A binder gripping a protein's helices and loops must cover exposed nonpolar side chains while giving nearby charged groups a partner or leaving them in water. The target here, a MarR-family DNA-binding transcriptional regulator from Pseudonocardiaceae, presents just such a mixed surface.

Target sequence: MPSKPEDDEIVSWWGLVIEGYLATQDKLMSEIAERFGLAPATFDILLRLIRTSEHRMPMTQLAREAALSSGGFTKVADRMVAADLICRVPSPDDRRVTFAELTTHGTEVAEKAREACAEILRRIVLAPLGPSASTALADAMRALRAANSE

Starting minibinder, 73 residues: ESSSPYGFTFEGYQEFAREAREAIRREGANTAADLIRVIEELAEEYEEAGDDNAYNYAYYLRKRALLEHNFFR

This is the structural model for those sequences.
Amino acid sequence: MPSKPEDDEIVSWWGLVIEGYLATQDKLMSEIAERFGLAPATFDILLRLIRTSEHRMPMTQLAREAALSSGGFTKVADRMVAADLICRVPSPDDRRVTFAELTTHGTEVAEKAREACAEILRRIVLAPLGPSASTALADAMRALRAANSE
Amino acid sequence: ESSSPYGFTFEGYQEFAREAREAIRREGANTAADLIRVIEELAEEYEEAGDDNAYNYAYYLRKRALLEHNFFR
Repeated sequence: MPSKPEDDEIVSWWGLVIEGYLATQDKLMSEIAERFGLAPATFDILLRLIRTSEHRMPMTQLAREAALSSGGFTKVADRMVAADLICRVPSPDDRRVTFAELTTHGTEVAEKAREACAEILRRIVLAPLGPSASTALADAMRALRAANSE
Repeated sequence: ESSSPYGFTFEGYQEFAREAREAIRREGANTAADLIRVIEELAEEYEEAGDDNAYNYAYYLRKRALLEHNFFR
């Protein structure tokens, strides 16, 4: 039976998770910006929309999932509309609901961004960790999400 | 250039981040609210200067700074 970790060791484990995530995220976002000129929030929104069956999501849900304030989300969304990446579509069922929906151009950009994201992550995550450690990391994070989410 | 939604660069973000960190140090900002205030004030300066990516820089820096502040404080 392994000994229980000391308090300093447990705290350092979580510090490493934070540092590893931030270093990896900075590198991913740097490469996405270099290839596409996409800001992190724009990239996140595109990925969230492309994963839905109709390539659309209520604006309020999307802002919440992207962790943006309503004002910050509106500014990002306005720029994405101006770039023909998304459009606003009113819900026929509820006048208070507006969807953000990928345009044809937005779909093409989102698909390319998703492919680039996977390619980059294979290089900066899968290659240095290897498949076993990468899978273990994903499993650990899934378990933590399950244990600590309501 | 300033009207393009594709004009985000990580170099531009890094320049914003360096300036924000200098302002944080100069003002002695050490609470989450003070960090956010300084970052947002700088974003306003960038926006007034015509940089359409000001809020994108502030968004990314705020997330990073709060994570570091809340844990490594």

Every structure and binding effect described here is computed, not measured. Each design mutates the current lead, the best binder so far, and its mutations are carried forward only if it takes the lead.

## Design 1: Position 72

Phenylalanine 72, in a binder loop against the target's Gly15, Ile18 and Glu19, is mutated to tyrosine. In the prediction, the change seems to do nothing. Tyr72 trades that packing for a hydrogen bond to Glu19, perhaps an even exchange.

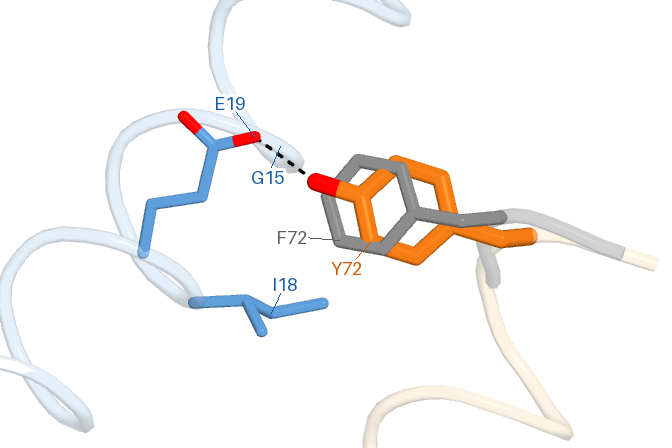
Phenylalanine 72 (gray) to tyrosine (orange), with target Gly15, Ile18 and Glu19 in blue. Only one of the repeated predictions is pictured each time, with dashes for its possible hydrogen bonds; some don't hold up in repeat predictions, and the text doesn't count them.

## Design 2: Positions 52 and 68

Aspartate 52 to glutamate accompanies glutamate 68 to tyrosine. Asp52 hydrogen-bonds through its backbone to target Arg79, and Glu68 touches target Leu22. The predicted outcome is a complex of unchanged stability. Glu52 forms a salt bridge with Arg79 and Tyr68 stays on Leu22, so both keep their partners.

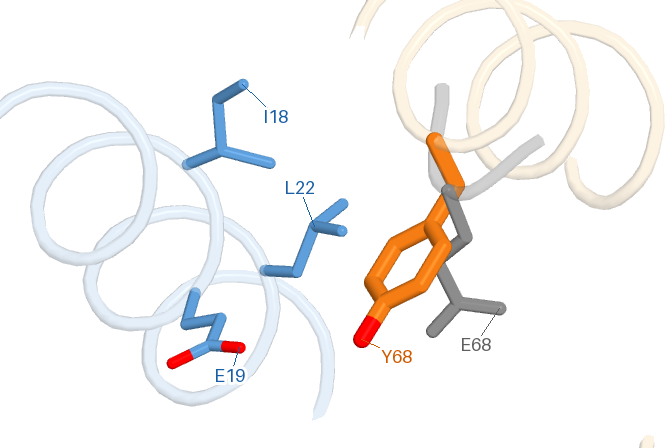
Glutamate 68 to tyrosine, with target Ile18, Glu19 and Leu22.

## Design 3: Position 8

Phenylalanine 8 is mutated to leucine. This loop residue nestles among target Ala33, Leu38, Ala39 and Pro40, sharing a backbone hydrogen bond with Gly37. The variant is expected to bind less avidly than the current lead. It cannot be placed reliably on the target, so contacts cannot explain the loss.

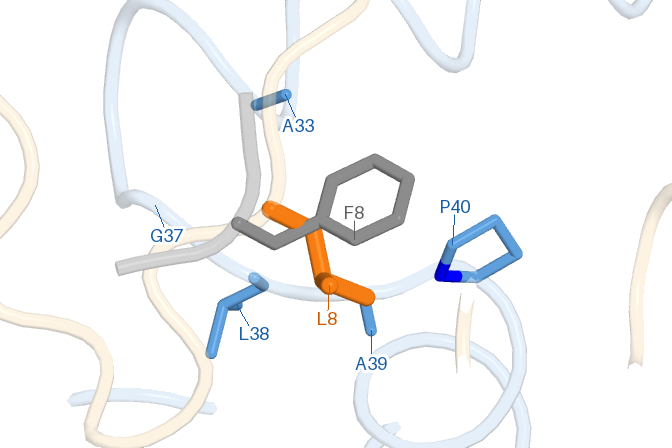
Phenylalanine 8 to leucine, superimposed on the earlier pose, with target Ala33 and Gly37 through Pro40.

## Design 4: Position 71

Phenylalanine 71, a loop residue covering target Val11, Trp14, Gly15 and Ile18, is mutated to tyrosine. Predicted affinity is maintained. Tyr71 retains most of the packing and hydrogen-bonds to the Val11 and Gly15 backbone, which may merely repay the cost of dehydrating its hydroxyl.

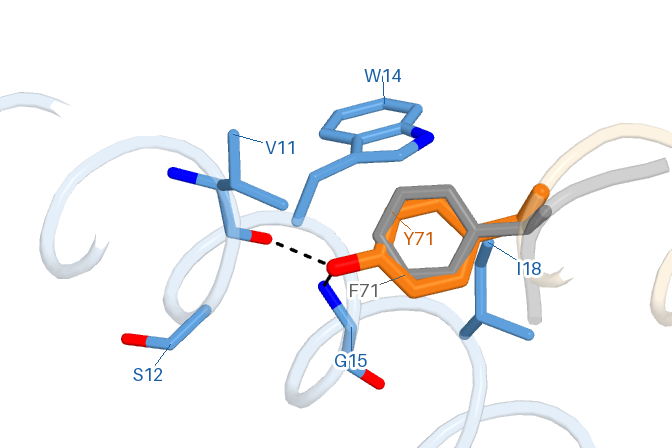
Phenylalanine 71 to tyrosine, with target Val11, Trp14, Gly15 and Ile18.

## Design 5: Position 10

Phenylalanine 10, in the binder's first helix against target Asp26, Met29 and Ser30, is mutated to tryptophan. By the model, this probably improves binding greatly, and the design becomes the current lead.

Trp10 has the same partners, so its larger ring may simply cover them better. Elsewhere, binder Tyr6 gains target Gly37 and Ala83, and binder Tyr55 gains target Leu68, while binder Pro5 leaves Ala83.

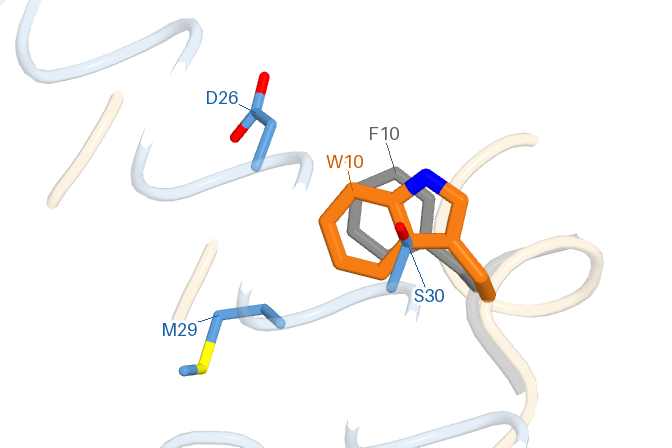
Phenylalanine 10 to tryptophan, with target Asp26, Met29 and Ser30.

## Design 6: Positions 55 and 62

The binder's third helix receives tyrosine 55 to tryptophan and arginine 62 to glycine. Tyr55 lies against target Leu68, Gly72, Lys75 and Val76; Arg62 has no lasting target contact. In silico, affinity improves, and both mutations enter the current lead.

Trp55 keeps all those partners but Val76, and Gly62 grazes target Ala67. Binder Ile36 and Glu40 now reach the target's Ala67 to Ser69 loop. Closer seating there may explain the gain, but neither mutation alone can be credited.

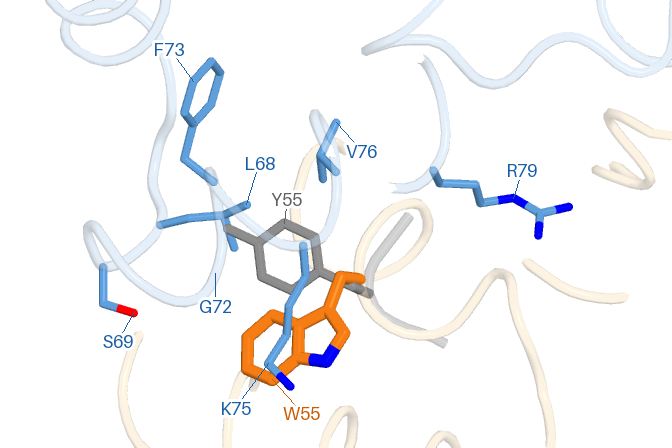
Tyrosine 55 to tryptophan, with target Leu68, Gly72, Lys75 and Val76.

## Design 7: Positions 10 and 60

Tryptophan 10 to valine is paired with tyrosine 60 to isoleucine. Trp10 covers target Asp26, Met29 and Ser30. Tyr60, in the third helix, contacts target Gln25, Met29 and Pro40 and hydrogen-bonds to Asp26. The change seems to hurt predicted binding badly.

Val10 reaches only Ser30, and Ile60 only Pro40. These short, branched side chains presumably leave Asp26 and Met29 uncovered.

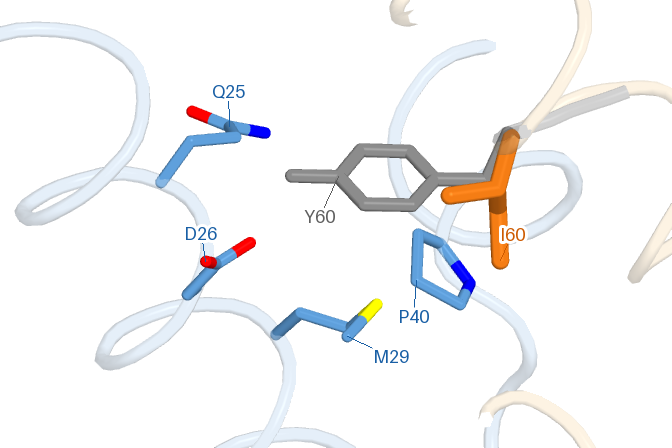
Tyrosine 60 to isoleucine, with target Gln25, Asp26, Met29 and Pro40.

## Design 8: Positions 52 and 72

Aspartate 52, now salt-bridged to target Arg79, is mutated to glutamine, and phenylalanine 72, on target Gly15, Ile18 and Glu19, to histidine. The pair leaves computed stability essentially unchanged. Gln52 hydrogen-bonds to Arg79 and His72 only brushes Glu19, suggesting that neither the charge nor the phenyl packing is essential.

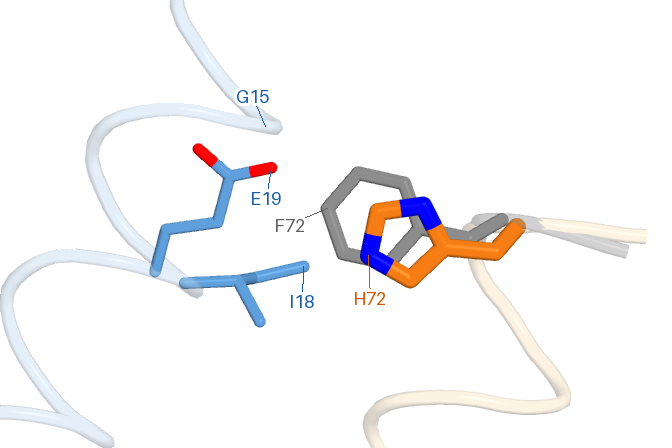
Phenylalanine 72 to histidine, with target Gly15, Ile18 and Glu19.

## Design 9: Positions 60 and 64

Tyrosine 60 to histidine comes with arginine 64 to phenylalanine. Tyr60 hydrogen-bonds to target Asp26, while Arg64, a helical turn away, salt-bridges to it and touches target Leu22. The variant is predicted to bind far less avidly than the current lead.

His60 touches target Met29 and Pro40, and Phe64 meets target Leu22, Gln25 and Asp26. The carboxylate is thus covered but stripped of these polar partners, a likely penalty.

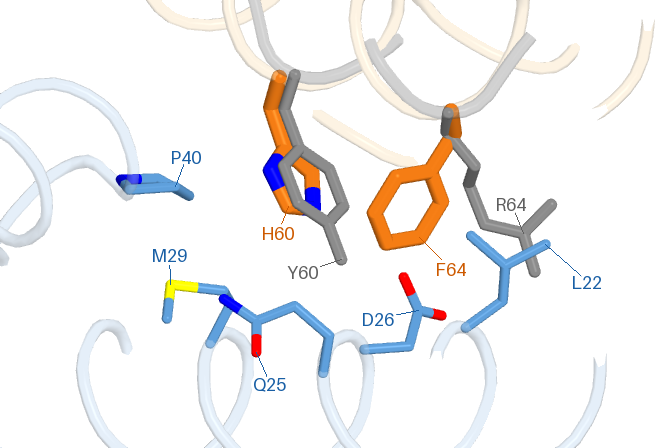
Tyrosine 60 to histidine and arginine 64 to phenylalanine, with target Leu22, Gln25, Asp26, Met29 and Pro40.

## Design 10: Position 8

Phenylalanine 8, between target Ala33 and Pro40, is mutated to tyrosine. Modelled affinity is maintained. Tyr8 preserves every contact and adds packing against target Gly37, so the site apparently accepts a hydroxyl without rewarding it.

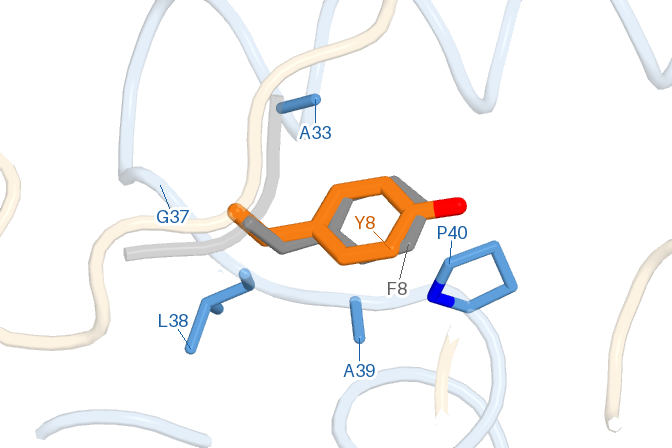
Phenylalanine 8 to tyrosine, with target Ala33 and Gly37 through Pro40.

## Design 11: Position 8

Phenylalanine 8, in that same nonpolar niche, is mutated to glutamine. This probably impairs binding severely, according to the model. Gln8 hydrogen-bonds to target Thr42 and the Ala39 backbone but loses the Gly37 bond and most of the packing. Polar bonds appear a poor substitute for the ring.

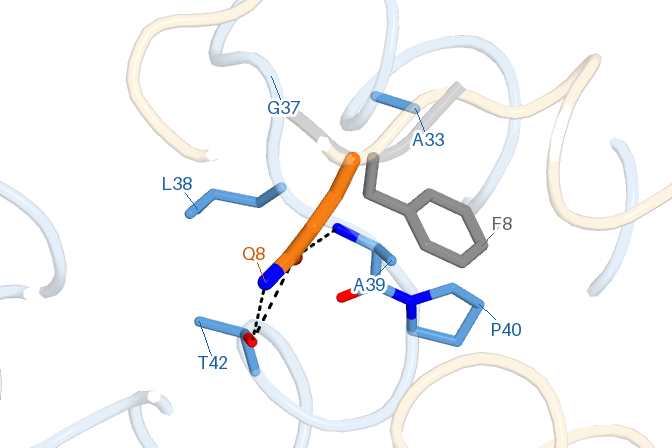
Phenylalanine 8 to glutamine, with target Ala33, Gly37 through Pro40, and Thr42.

## Design 12: Position 5

Proline 5, a loop residue that skims target Arg79, is mutated to tryptophan. In silico, affinity is on par with the current lead. Trp5 finds target Phe36 and Val109; the contacts do not reveal why this earns nothing.

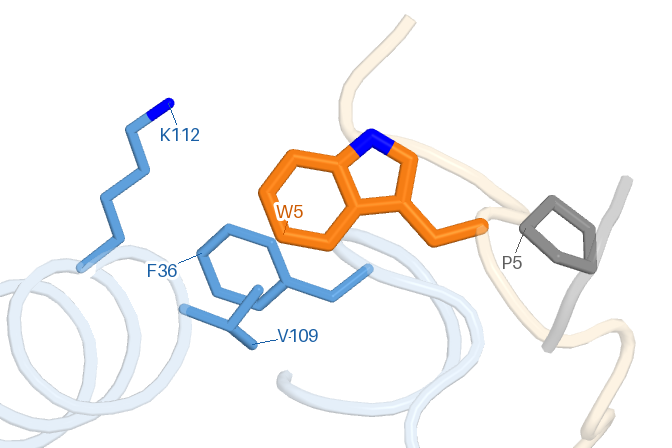
Proline 5 to tryptophan, with the old binder superimposed on the new pose, beside target Phe36, Val109 and Lys112.

## Design 13: Positions 59 and 71

Tyrosine 59 to tryptophan joins phenylalanine 71 to glutamate. Tyr59, in the third helix, contacts target Ala41, Ala66 and Leu68 and hydrogen-bonds to Asp44; Phe71 covers target Val11, Trp14, Gly15 and Ile18. The change seems to help predicted binding, and both mutations enter the current lead.

Trp59 extends the packing to target Pro40, Asp44 and Val76. Glu71 keeps only Gly15 and Ile18 and approaches the like-charged target Glu19. Binder Lys63 exchanges its Asp44 salt bridge for a hydrogen bond to the target's Glu65 backbone. The broader ring plausibly outweighs the losses, though neither mutation is tested alone.

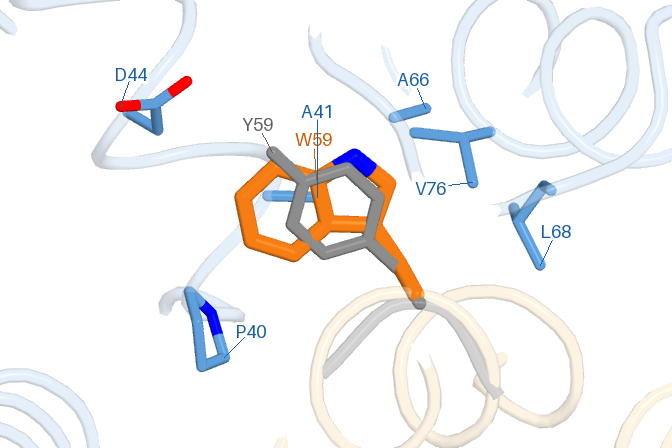
Tyrosine 59 to tryptophan, with target Pro40, Ala41, Asp44, Ala66, Leu68 and Val76.

## Design 14: Positions 60 and 67

Tyrosine 60 to isoleucine is combined with leucine 67 to arginine. Tyr60 engages target Gln25, Asp26, Met29 and Pro40; Leu67, farther along the helix, rests on target Tyr21 and Leu22. The predicted outcome is a greatly destabilized complex.

Ile60 retains only Pro40 and Arg67 only Leu22. Lost packing and lost hydrogen bonds to Asp26 may both contribute.

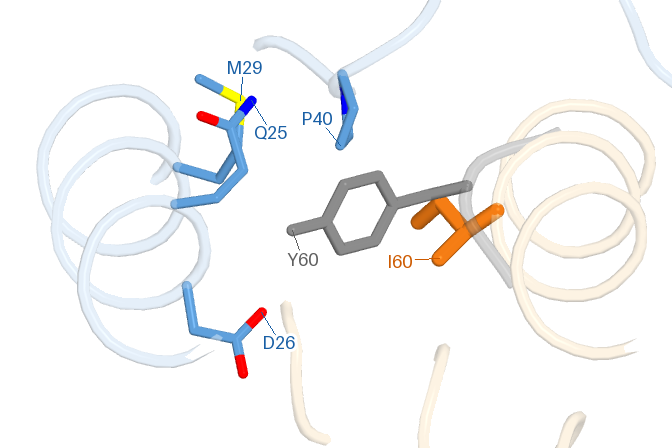
Tyrosine 60 to isoleucine, with target Gln25, Asp26, Met29 and Pro40.

## Design 15: Positions 7 and 56

Glycine 7, a loop residue grazing target Gly37, is mutated to methionine, and asparagine 56, in the third helix against target Ala39, to leucine. The variant is expected to bind less avidly than the current lead.

Met7 gains nothing, Leu56 adds target Val76, and binder Asp52 loses its salt bridge to target Arg79. The cause is unclear, although the loop may need glycine's flexibility.

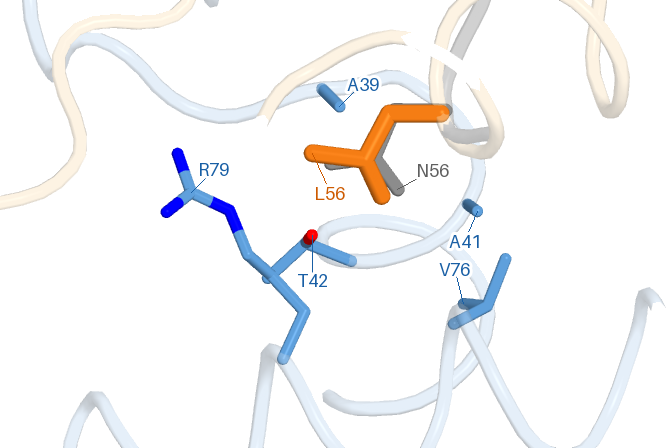
Asparagine 56 to leucine, with target Ala39, Val76 and Arg79.

## Design 16: Positions 8 and 47

Phenylalanine 8 to arginine accompanies glutamate 47 to aspartate. Phe8 holds the target's Gly37 loop; Glu47, in the second helix, lies along target Lys75 and salt-bridges to it. Computed affinity decreases sharply.

Asp47 keeps the bridge, but Arg8 finds no stable partner. The vacated nonpolar niche is the likelier cause.

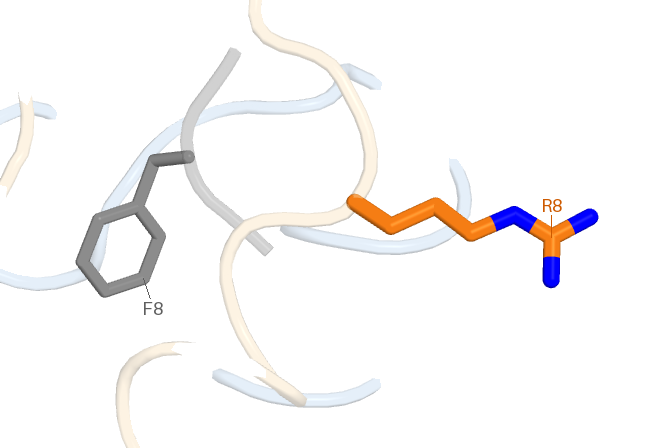
Phenylalanine 8 to arginine, with the old binder superimposed on the new pose and no target residue near enough to draw.

## Design 17: Position 8

Phenylalanine 8, against target Ala33 and Leu38 through Pro40, is mutated to lysine. By prediction, this probably impairs binding greatly. Lys8 makes no persistent target contact, presumably because a charged chain prefers water to this nonpolar surface.

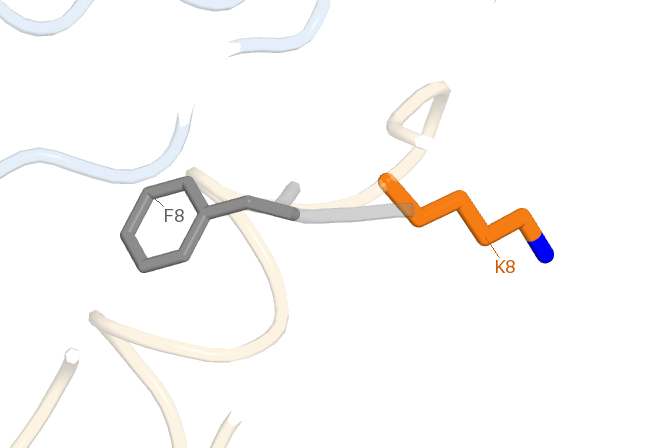
Phenylalanine 8 to lysine, with the old binder superimposed on the new pose and no target residue near enough to draw.

## What the target wants

Design 13 is the best overall, with a confidently modelled interface and far better predicted binding than the start. It carries the mutations to Trp10, Trp55, Trp59, Gly62 and Glu71.

Final sequence: ESSSPYGFTWEGYQEFAREAREAIRREGANTAADLIRVIEELAEEYEEAGDDNAWNYAWYLGKRALLEHNEFR

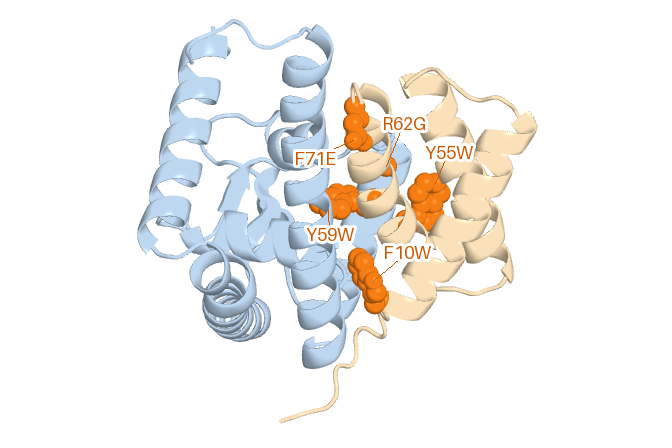
The final complex, with the target pale blue, the binder pale orange and side chains that differ from the start as orange spheres.

The predictions favor a binder built around aromatic rings. Position 8 needs phenylalanine or tyrosine against the target's Gly37 loop, and position 10 prefers tryptophan over target Met29, the only gain traced to a single mutation. Tryptophans at 55 and 59 are favored in combination with Gly62 and Glu71, respectively. Paired mutations suggest keeping binder Tyr60 and Arg64 as polar partners for target Asp26, and binder Leu67 against target Tyr21 and Leu22.

Binder positions 5, 52, 68, 71 and 72 appear tolerant. The predictions disfavor leucine and especially glutamine or a positive charge at 8, methionine at 7 together with leucine at 56, and combinations that uncover target Met29 or deprive target Asp26 of its hydrogen bonds.